The target, floral homeotic protein AGAMOUS from Sesamum: MFQYYQQEASKLRAQISNLQNQNRNMLGESLGALTLRDLKNLESRVERGISRIRSKKNELLFAEIEYMQKRIAETERAQQHMNLMPGSSEFELVQQPQHFDARNYLQVNGLQPNDDYPRPDQPPLQLV

The starting design, an 84-residue minibinder: SSSSDGDEDELERQKQRIIKRIRRLLKEGIDLLLELVDEMLKMVLEEEEDDEDADADERRRRLRALRRQFYLLVQDFFDEVTIV

Backbone model:
Amino acid sequence: MFQYYQQEASKLRAQISNLQNQNRNMLGESLGALTLRDLKNLESRVERGISRIRSKKNELLFAEIEYMQKRIAETERAQQHMNLMPGSSEFELVQQPQHFDARNYLQVNGLQPNDDYPRPDQPPLQLV
Amino acid sequence: SSSSDGDEDELERQKQRIIKRIRRLLKEGIDLLLELVDEMLKMVLEEEEDDEDADADERRRRLRALRRQFYLLVQDFFDEVTIV
């Protein structure tokens, strides 16, 4: 199971690296030949692309949060059913909660990295 | 060019500022994609460690769906930023 997931992640990283190499060759040498208008247009397209990635990342993370909330509700039903049985209570404190509020977990783990410089609310200044 | 009047120098400076920003934004986009791959791997591995009773076919379907969505996201990003 772990090996299959590593293979899928490796395929995605290879796709990214391959496309990056293709674009590096084109963009690294050809940007100087573009007019100012074309450069501003390209800048806007890259900004839109980044915005789409961030939006999709949020969608995937919210989908994961919903999945975890469903699992917690199922566990709570099973635990409620088991409350009539002895021996279940000692696990509650040992199993460190998996951050039932994943929004807080996401803030800590890097959707908002706080490395002395908080994420700016707007992109870097540009001349348009 | 080595020397030009003030309007050409200012235009060239504007272009160079935008070129530097485009390169930084492209790096940021690629870093975000790689970050997302790592986060998806981490989330799936943590779920497997917590509950081995989970349906293996369900996990495989979920992983394939996430991979397909991510593959399309990567293609869409590079299609958007390609000059061609």

The site ran along the target's helices, from Met1 to about Tyr67. Two binder helices covered hydrophobic target residues such as Leu12, Ile16, Leu39, Val46 and Ile53, and formed salt bridges with charged neighbours such as Arg13, Glu43 and Lys57. All structures and binding effects described here were computed, not measured.

Each trial made two swaps in the best binder so far, called the reference, so neither swap could be judged alone.

## Trial 1: L33A and E47D

L33A with E47D probably impaired binding, by prediction, and the starting design remained the reference. Binder Leu33 had rested against target Ile53, whereas alanine only grazed target Ile16. Shortening binder Glu47 removed a like-charge approach to target Glu64 but also its contact with target Tyr67. The lost packing may have outweighed any electrostatic relief.

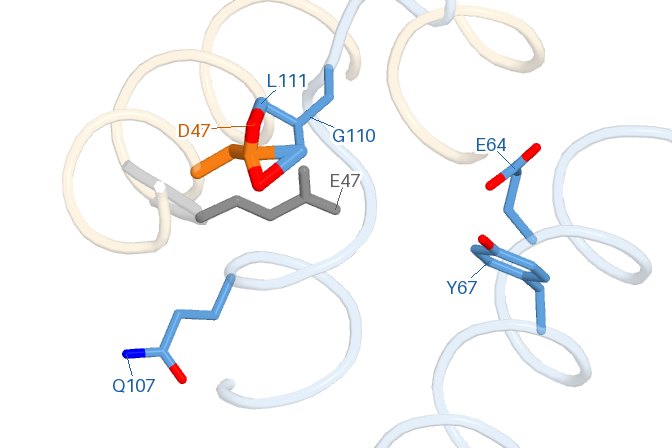
E47D near target Glu64 and Tyr67, with the old side chain gray, the new one orange and target residues blue. The close-ups each come from a single predicted structure, whose polar contacts are dashed; some don't hold up in repeat predictions, and the text doesn't count them.

## Trial 2: L34F and D50L

L34F and D50L were predicted to strengthen binding, and both entered the reference. On the first binder helix, Phe34 lay against target Arg13 and Ile16 as leucine had, but offered a broader face. Binder Asp50 had lacked a steady partner, while leucine reached target Met68. Either the ring or the added hydrophobic contact could have helped.

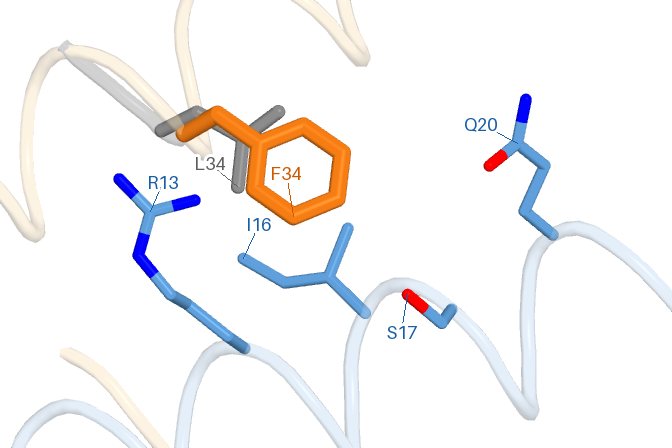
L34F beside target Arg13, Ile16, Ser17 and Gln20.

## Trial 3: L26V and R62F

In silico, the affinity of the L26V, R62F variant declined, so it was dropped. Binder Val26 kept leucine's contact with target Val46 and added target Leu27. On the second binder helix, Arg62 had paired with target Glu64 and leaned on Tyr67, while phenylalanine met only target Ala63. Giving up that salt bridge was a plausible cost.

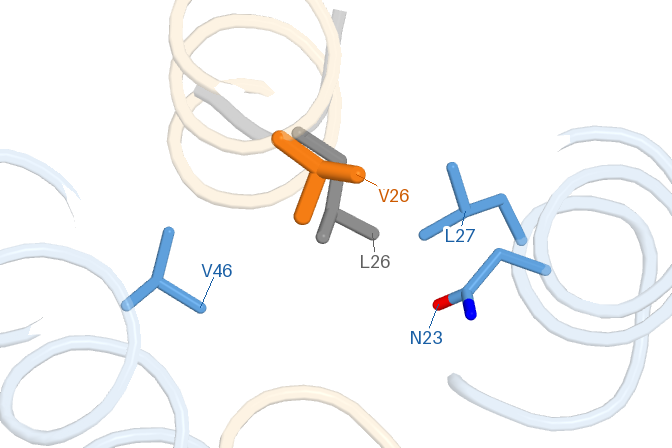
L26V among target Asn23, Leu27 and Val46.

## Trial 4: E46R and F70M

The E46R, F70M variant was judged better in predicted binding and became the reference, retaining L34F and D50L. Binder Glu46 had hardly engaged the target. Arginine formed a salt bridge with target Glu64 and lay against Met68, bringing positive charge to a spot where binder Glu47 faced a like charge. Binder Met70 kept phenylalanine's contact with target Leu12 but not Leu60. The new charge pair suggested an explanation, though methionine's flexibility might also have mattered.

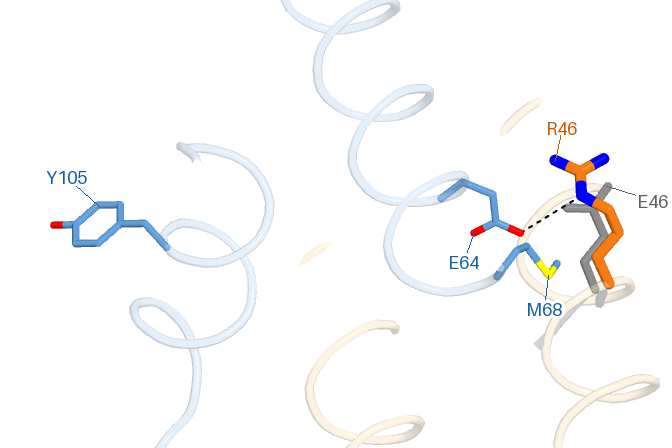
E46R with target Glu64, Met68 and Tyr105.

## Trial 5: V74I and V84N

V74I with V84N was a probable wash for modelled affinity, and neither was kept. Binder Ile74 added target Leu12 to valine's contacts with target Gln15 and Ile16. Residue 84, at the binder's tip, had no stable partner in either form. An extra hydrophobic contact did not guarantee a gain.

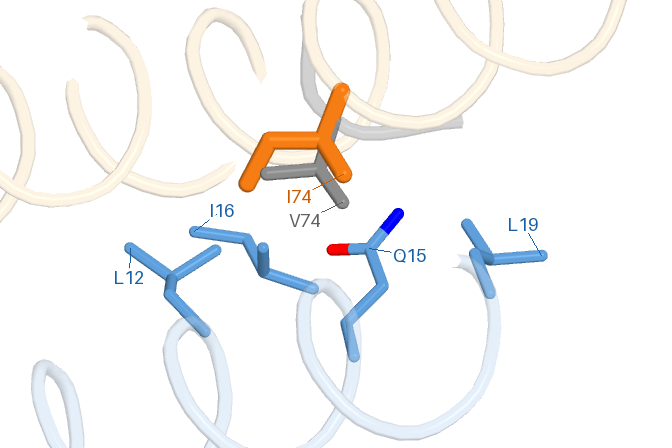
V74I facing target Leu12, Gln15, Ile16 and Leu19.

## Trial 6: L33A and E80I

L33A and E80I weakened predicted binding and were discarded. Binder Ala33 retained target Ile16 but lost Ile53. Binder Glu80 had formed salt bridges with target Arg48 and Arg52 and a backbone hydrogen bond with Arg45. Isoleucine merely nestled against target Arg45 and Val46, and the binder shifted. This arginine-rich patch seemed to suit an acid, although L33A could also have caused the decline.

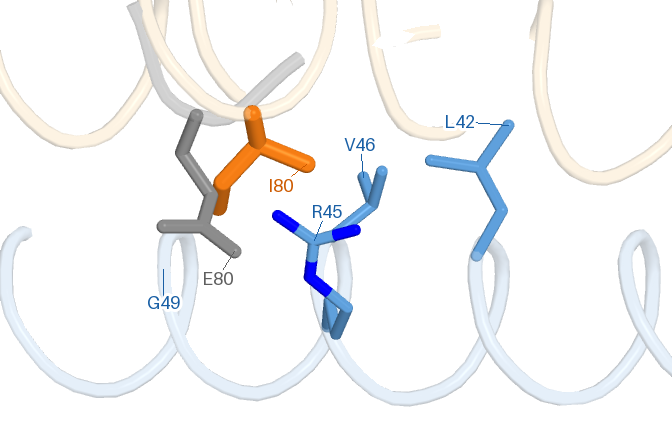
E80I near target Leu42, Arg45, Val46 and Gly49, with the old binder laid onto the new pose.

## Trial 7: Q14E and V74I

Computed affinity for the Q14E, V74I variant was on par with the reference, which stood. Binder residue 14 touched target Leu36 as either amide or acid, and the new charge found no partner. Binder Ile74 again reached target Leu12. Two level outcomes suggested that valine and isoleucine served similarly there.

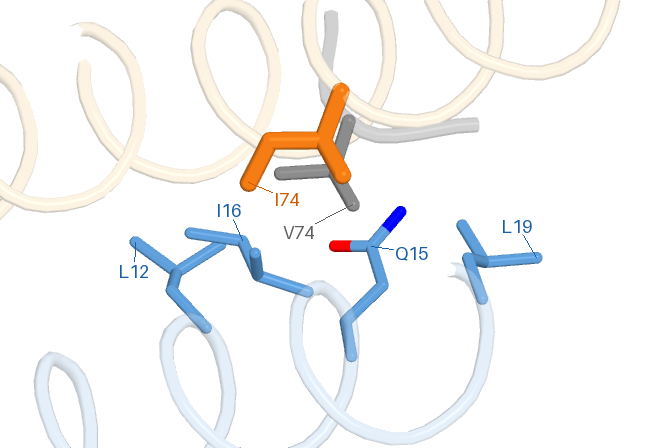
V74I alongside target Leu12, Gln15, Ile16 and Leu19.

## Trial 8: M70W and F77L

The M70W, F77L variant was judged far worse in predicted binding and was set aside. Despite its bulk, binder Trp70 still met only target Leu12. Binder Phe77 had covered target Gly49 and Ile53, but leucine reached only Ile53. Glycine leaves a hollow on a helix, which leucine may have failed to fill. The salt bridge from binder Arg46 to target Glu64 also disappeared.

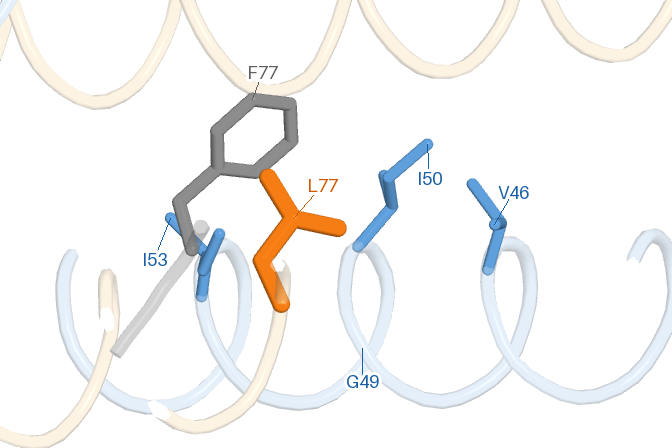
F77L over target Val46, Gly49, Ile50 and Ile53.

## Trial 9: I30H and F78Y

Modelling made I30H with F78Y a likely draw, leaving the reference unchanged. Binder His30 kept isoleucine's contact with target Gln20, added a hydrogen bond to it and touched target Ile16. Binder Tyr78 lost Ile16 but retained phenylalanine's other target partners, Leu19, Gln20 and Asn23. This partly polar surface appeared to accept polar groups without rewarding them.

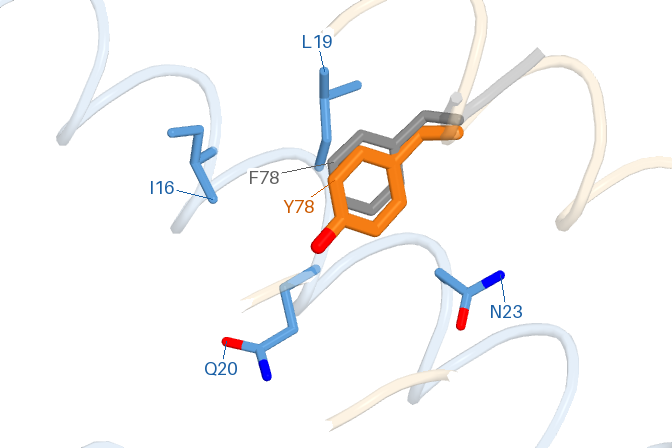
F78Y beside target Ile16, Leu19, Gln20 and Asn23, with the old binder laid onto the new pose.

## Trial 10: K15L and M70Q

K15L and M70Q were expected to weaken binding, and neither went forward. Binder Lys15 had hydrogen-bonded to the backbone of target Leu34 while lying along Thr35, Leu36 and Leu39. Leucine, with no side-chain donor, kept only target Leu36. Binder Gln70 still touched target Leu12, but set a polar amide against a hydrocarbon. Either change could have been costly.

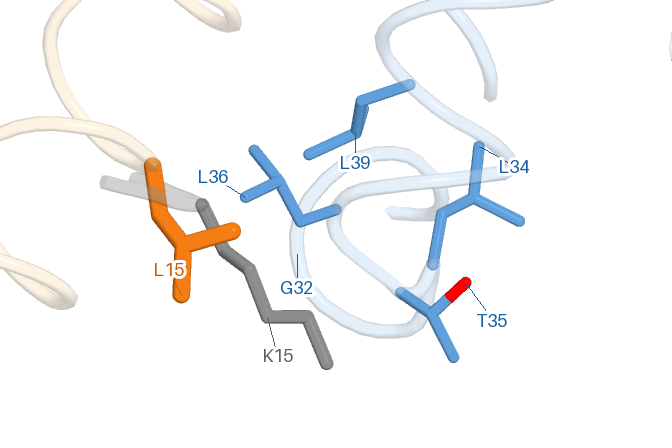
K15L near target Gly32, Leu34, Thr35, Leu36 and Leu39.

## Trial 11: F34R and Y71R

Modelled affinity fell with F34R and Y71R, so the reference stayed. Binder Arg34 kept target Ile16 and hydrogen-bonded to Ser17 and Gln20, but lost the ring's contact with target Arg13, a like charge. Binder Arg71 stayed on target Leu12 and traded tyrosine's hydrogen bond with target Glu8 for a backbone one with Gln15. The new polar bonds apparently did not repay what the rings had supplied.

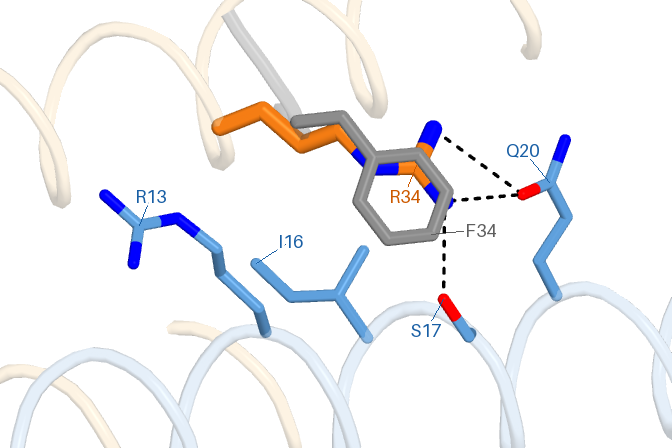
F34R among target Arg13, Ile16, Ser17 and Gln20.

## Trial 12: F34Y and F77I

Predicted binding of the F34Y, F77I variant was judged far worse, and both swaps were dropped. Binder Tyr34 still met target Arg13 and Ile16, and binder Ile77 still met target Gly49 and Ile53. These unchanged partners did not explain the fall. Elsewhere, binder Glu28 and Leu32 lost their packing against target Ile50 and Arg54, respectively, hinting at a poorer overall fit.

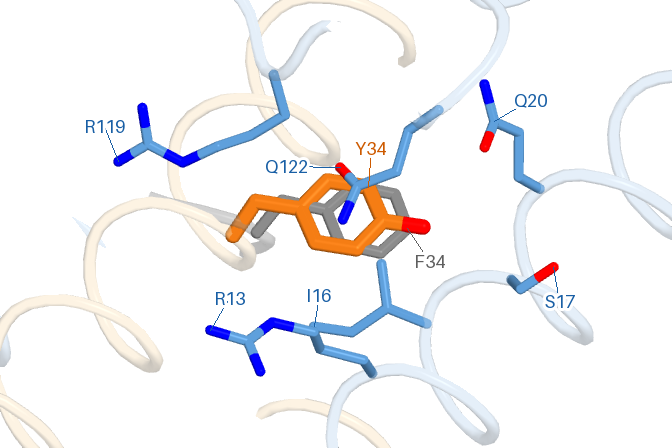
F34Y near target Arg13, Ile16, Ser17 and Gln20, with the old binder laid onto the new pose.

## Trial 13: E58T and F78A

E58T with F78A probably made no difference to computed binding, and the reference was retained. Binder Thr58 gave up glutamate's salt bridge with target Lys70 and its contact with Tyr67. Binder Ala78 kept only target Leu19, losing Ile16, Gln20 and Asn23. Binder Arg23 and Leu26 gained contacts with target Leu27, perhaps compensating. A well-connected side chain was not necessarily indispensable.

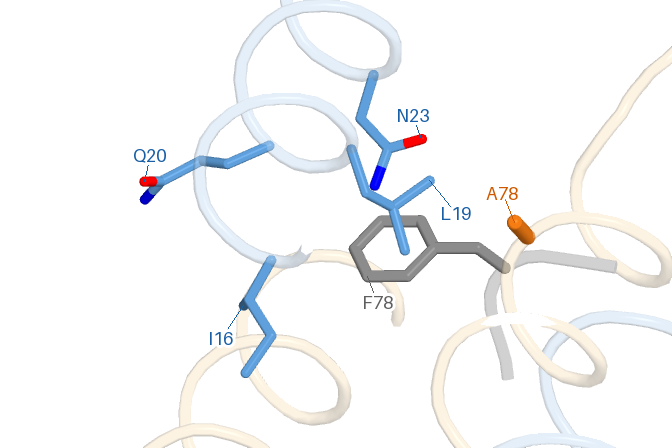
F78A facing target Ile16, Leu19, Gln20 and Asn23.

## Trial 14: K15W and E35Q

K15W and E35Q left predicted binding about where it was and were not adopted. Binder Trp15 preserved lysine's hydrogen bond to the target Leu34 backbone and its contact with Leu39, exchanging target Thr35 and Leu36 for Leu31. Binder Gln35 replaced a salt bridge to target Lys57 with a hydrogen bond. Set beside K15L, this suggested that a donor at position 15 mattered more than a charge.

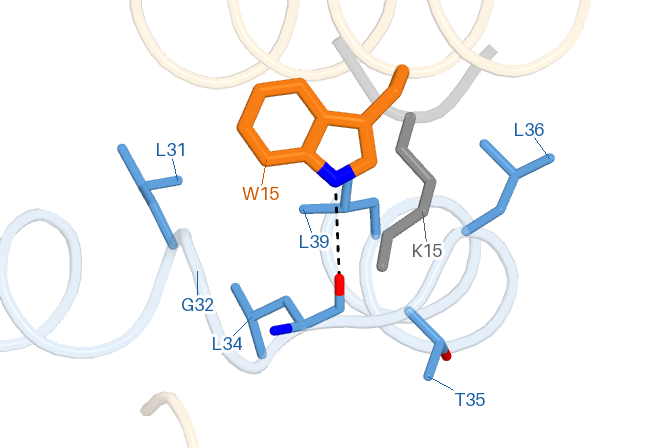
K15W among target Leu31, Gly32, Leu34, Thr35, Leu36 and Leu39.

## Trial 15: I18V and F77M

In silico, the I18V, F77M variant matched the reference in affinity and did not replace it. Binder Val18 kept isoleucine's target partners, Leu39, Lys40 and Glu43. Binder Met77 covered target Gly49 and Ile53 and also reached Leu19, while the binder's placement shifted. An unbranched, flexible chain may have fitted where branched leucine and isoleucine did not.

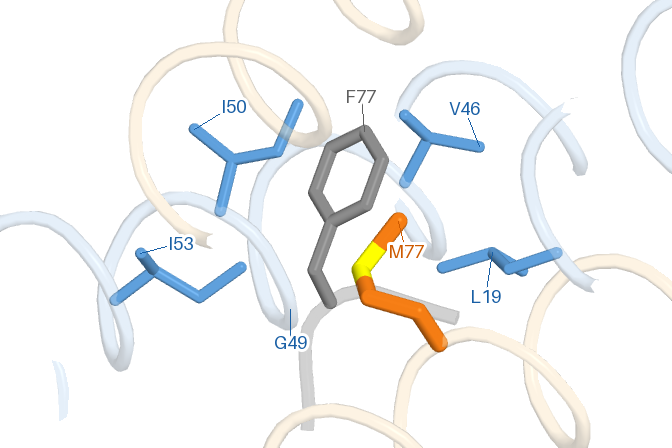
F77M with target Leu19, Val46, Gly49, Ile50 and Ile53.

## Trial 16: I19K and Y71Q

The I19K, Y71Q variant was judged equivalent in predicted binding, so the reference held. Binder Lys19 touched target Leu31 and Leu39 as isoleucine had, presumably through its hydrocarbon stem. Binder Gln71 kept target Leu12 but lost the hydrogen bond to Glu8. The ring at position 71 therefore seemed dispensable. Binder Lys15 also lost its backbone bond to target Leu34, so that bond was not essential either.

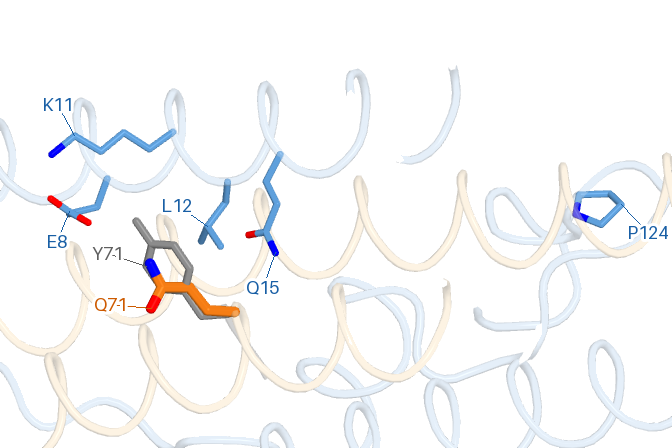
Y71Q near target Glu8, Lys11, Leu12 and Gln15.

## Trial 17: L33I and Q69V

L33I with Q69V brought a large predicted impairment, and the pair was rejected. Binder Ile33 retained target Ile16 and Ile53. Binder Val69 touched target Lys56 and Leu111 but could not make glutamine's hydrogen bond to Lys56. These contacts hardly accounted for so large a drop. Both new residues branch close to the backbone, which suits helices less well and may have disturbed the fit.

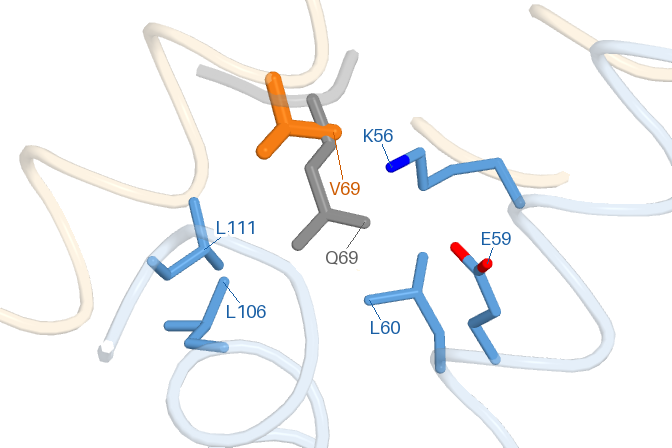
Q69V near target Lys56, Glu59, Leu60, Leu106 and Leu111.

## What the predictions favored

The best design came from trial 4 and carried L34F, E46R, D50L and F70M. Its predicted binding was far better than the starting design's, and its interface was modelled with confidence.

Its sequence: SSSSDGDEDELERQKQRIIKRIRRLLKEGIDLLFELVDEMLKMVLREEELDEDADADERRRRLRALRRQMYLLVQDFFDEVTIV

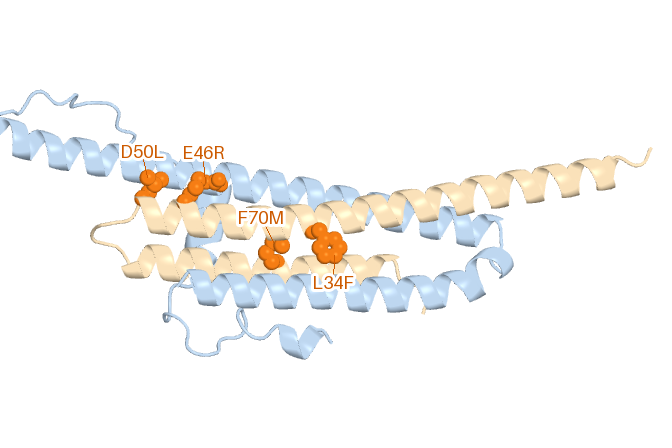
The final complex, with the target pale blue, the binder pale orange and side chains that differ from the start as orange spheres.

With the caution that swaps came in pairs, the predictions favored a hydrophobic core on the binder. Leu33 spanned target Ile16 and Ile53, Phe34 lay against target Arg13 and Ile16, and Met70 met target Leu12. Phenylalanine or methionine at binder position 77 covered target Gly49 and Ile53, while binder Leu50 extended the interface to target Met68.

Around that core, they favored matched polar partners: binder Arg46 and Arg62 for target Glu64, binder Glu80 for target Arg48 and Arg52, and binder Gln69 for target Lys56. Lysine or tryptophan suited binder position 15, by the target Leu34 backbone. Binder positions 14, 18, 19, 30, 35, 58, 71, 74, 78 and 84 each accepted some change without predicted gain.

The changes to avoid, going by the variants predicted to bind less well, were alanine or isoleucine at 33, arginine or tyrosine at 34, tryptophan or glutamine at 70, and leucine or isoleucine at 77. The predictions also disfavored trading the polar partners at 62, 69 and 80 for hydrophobic side chains.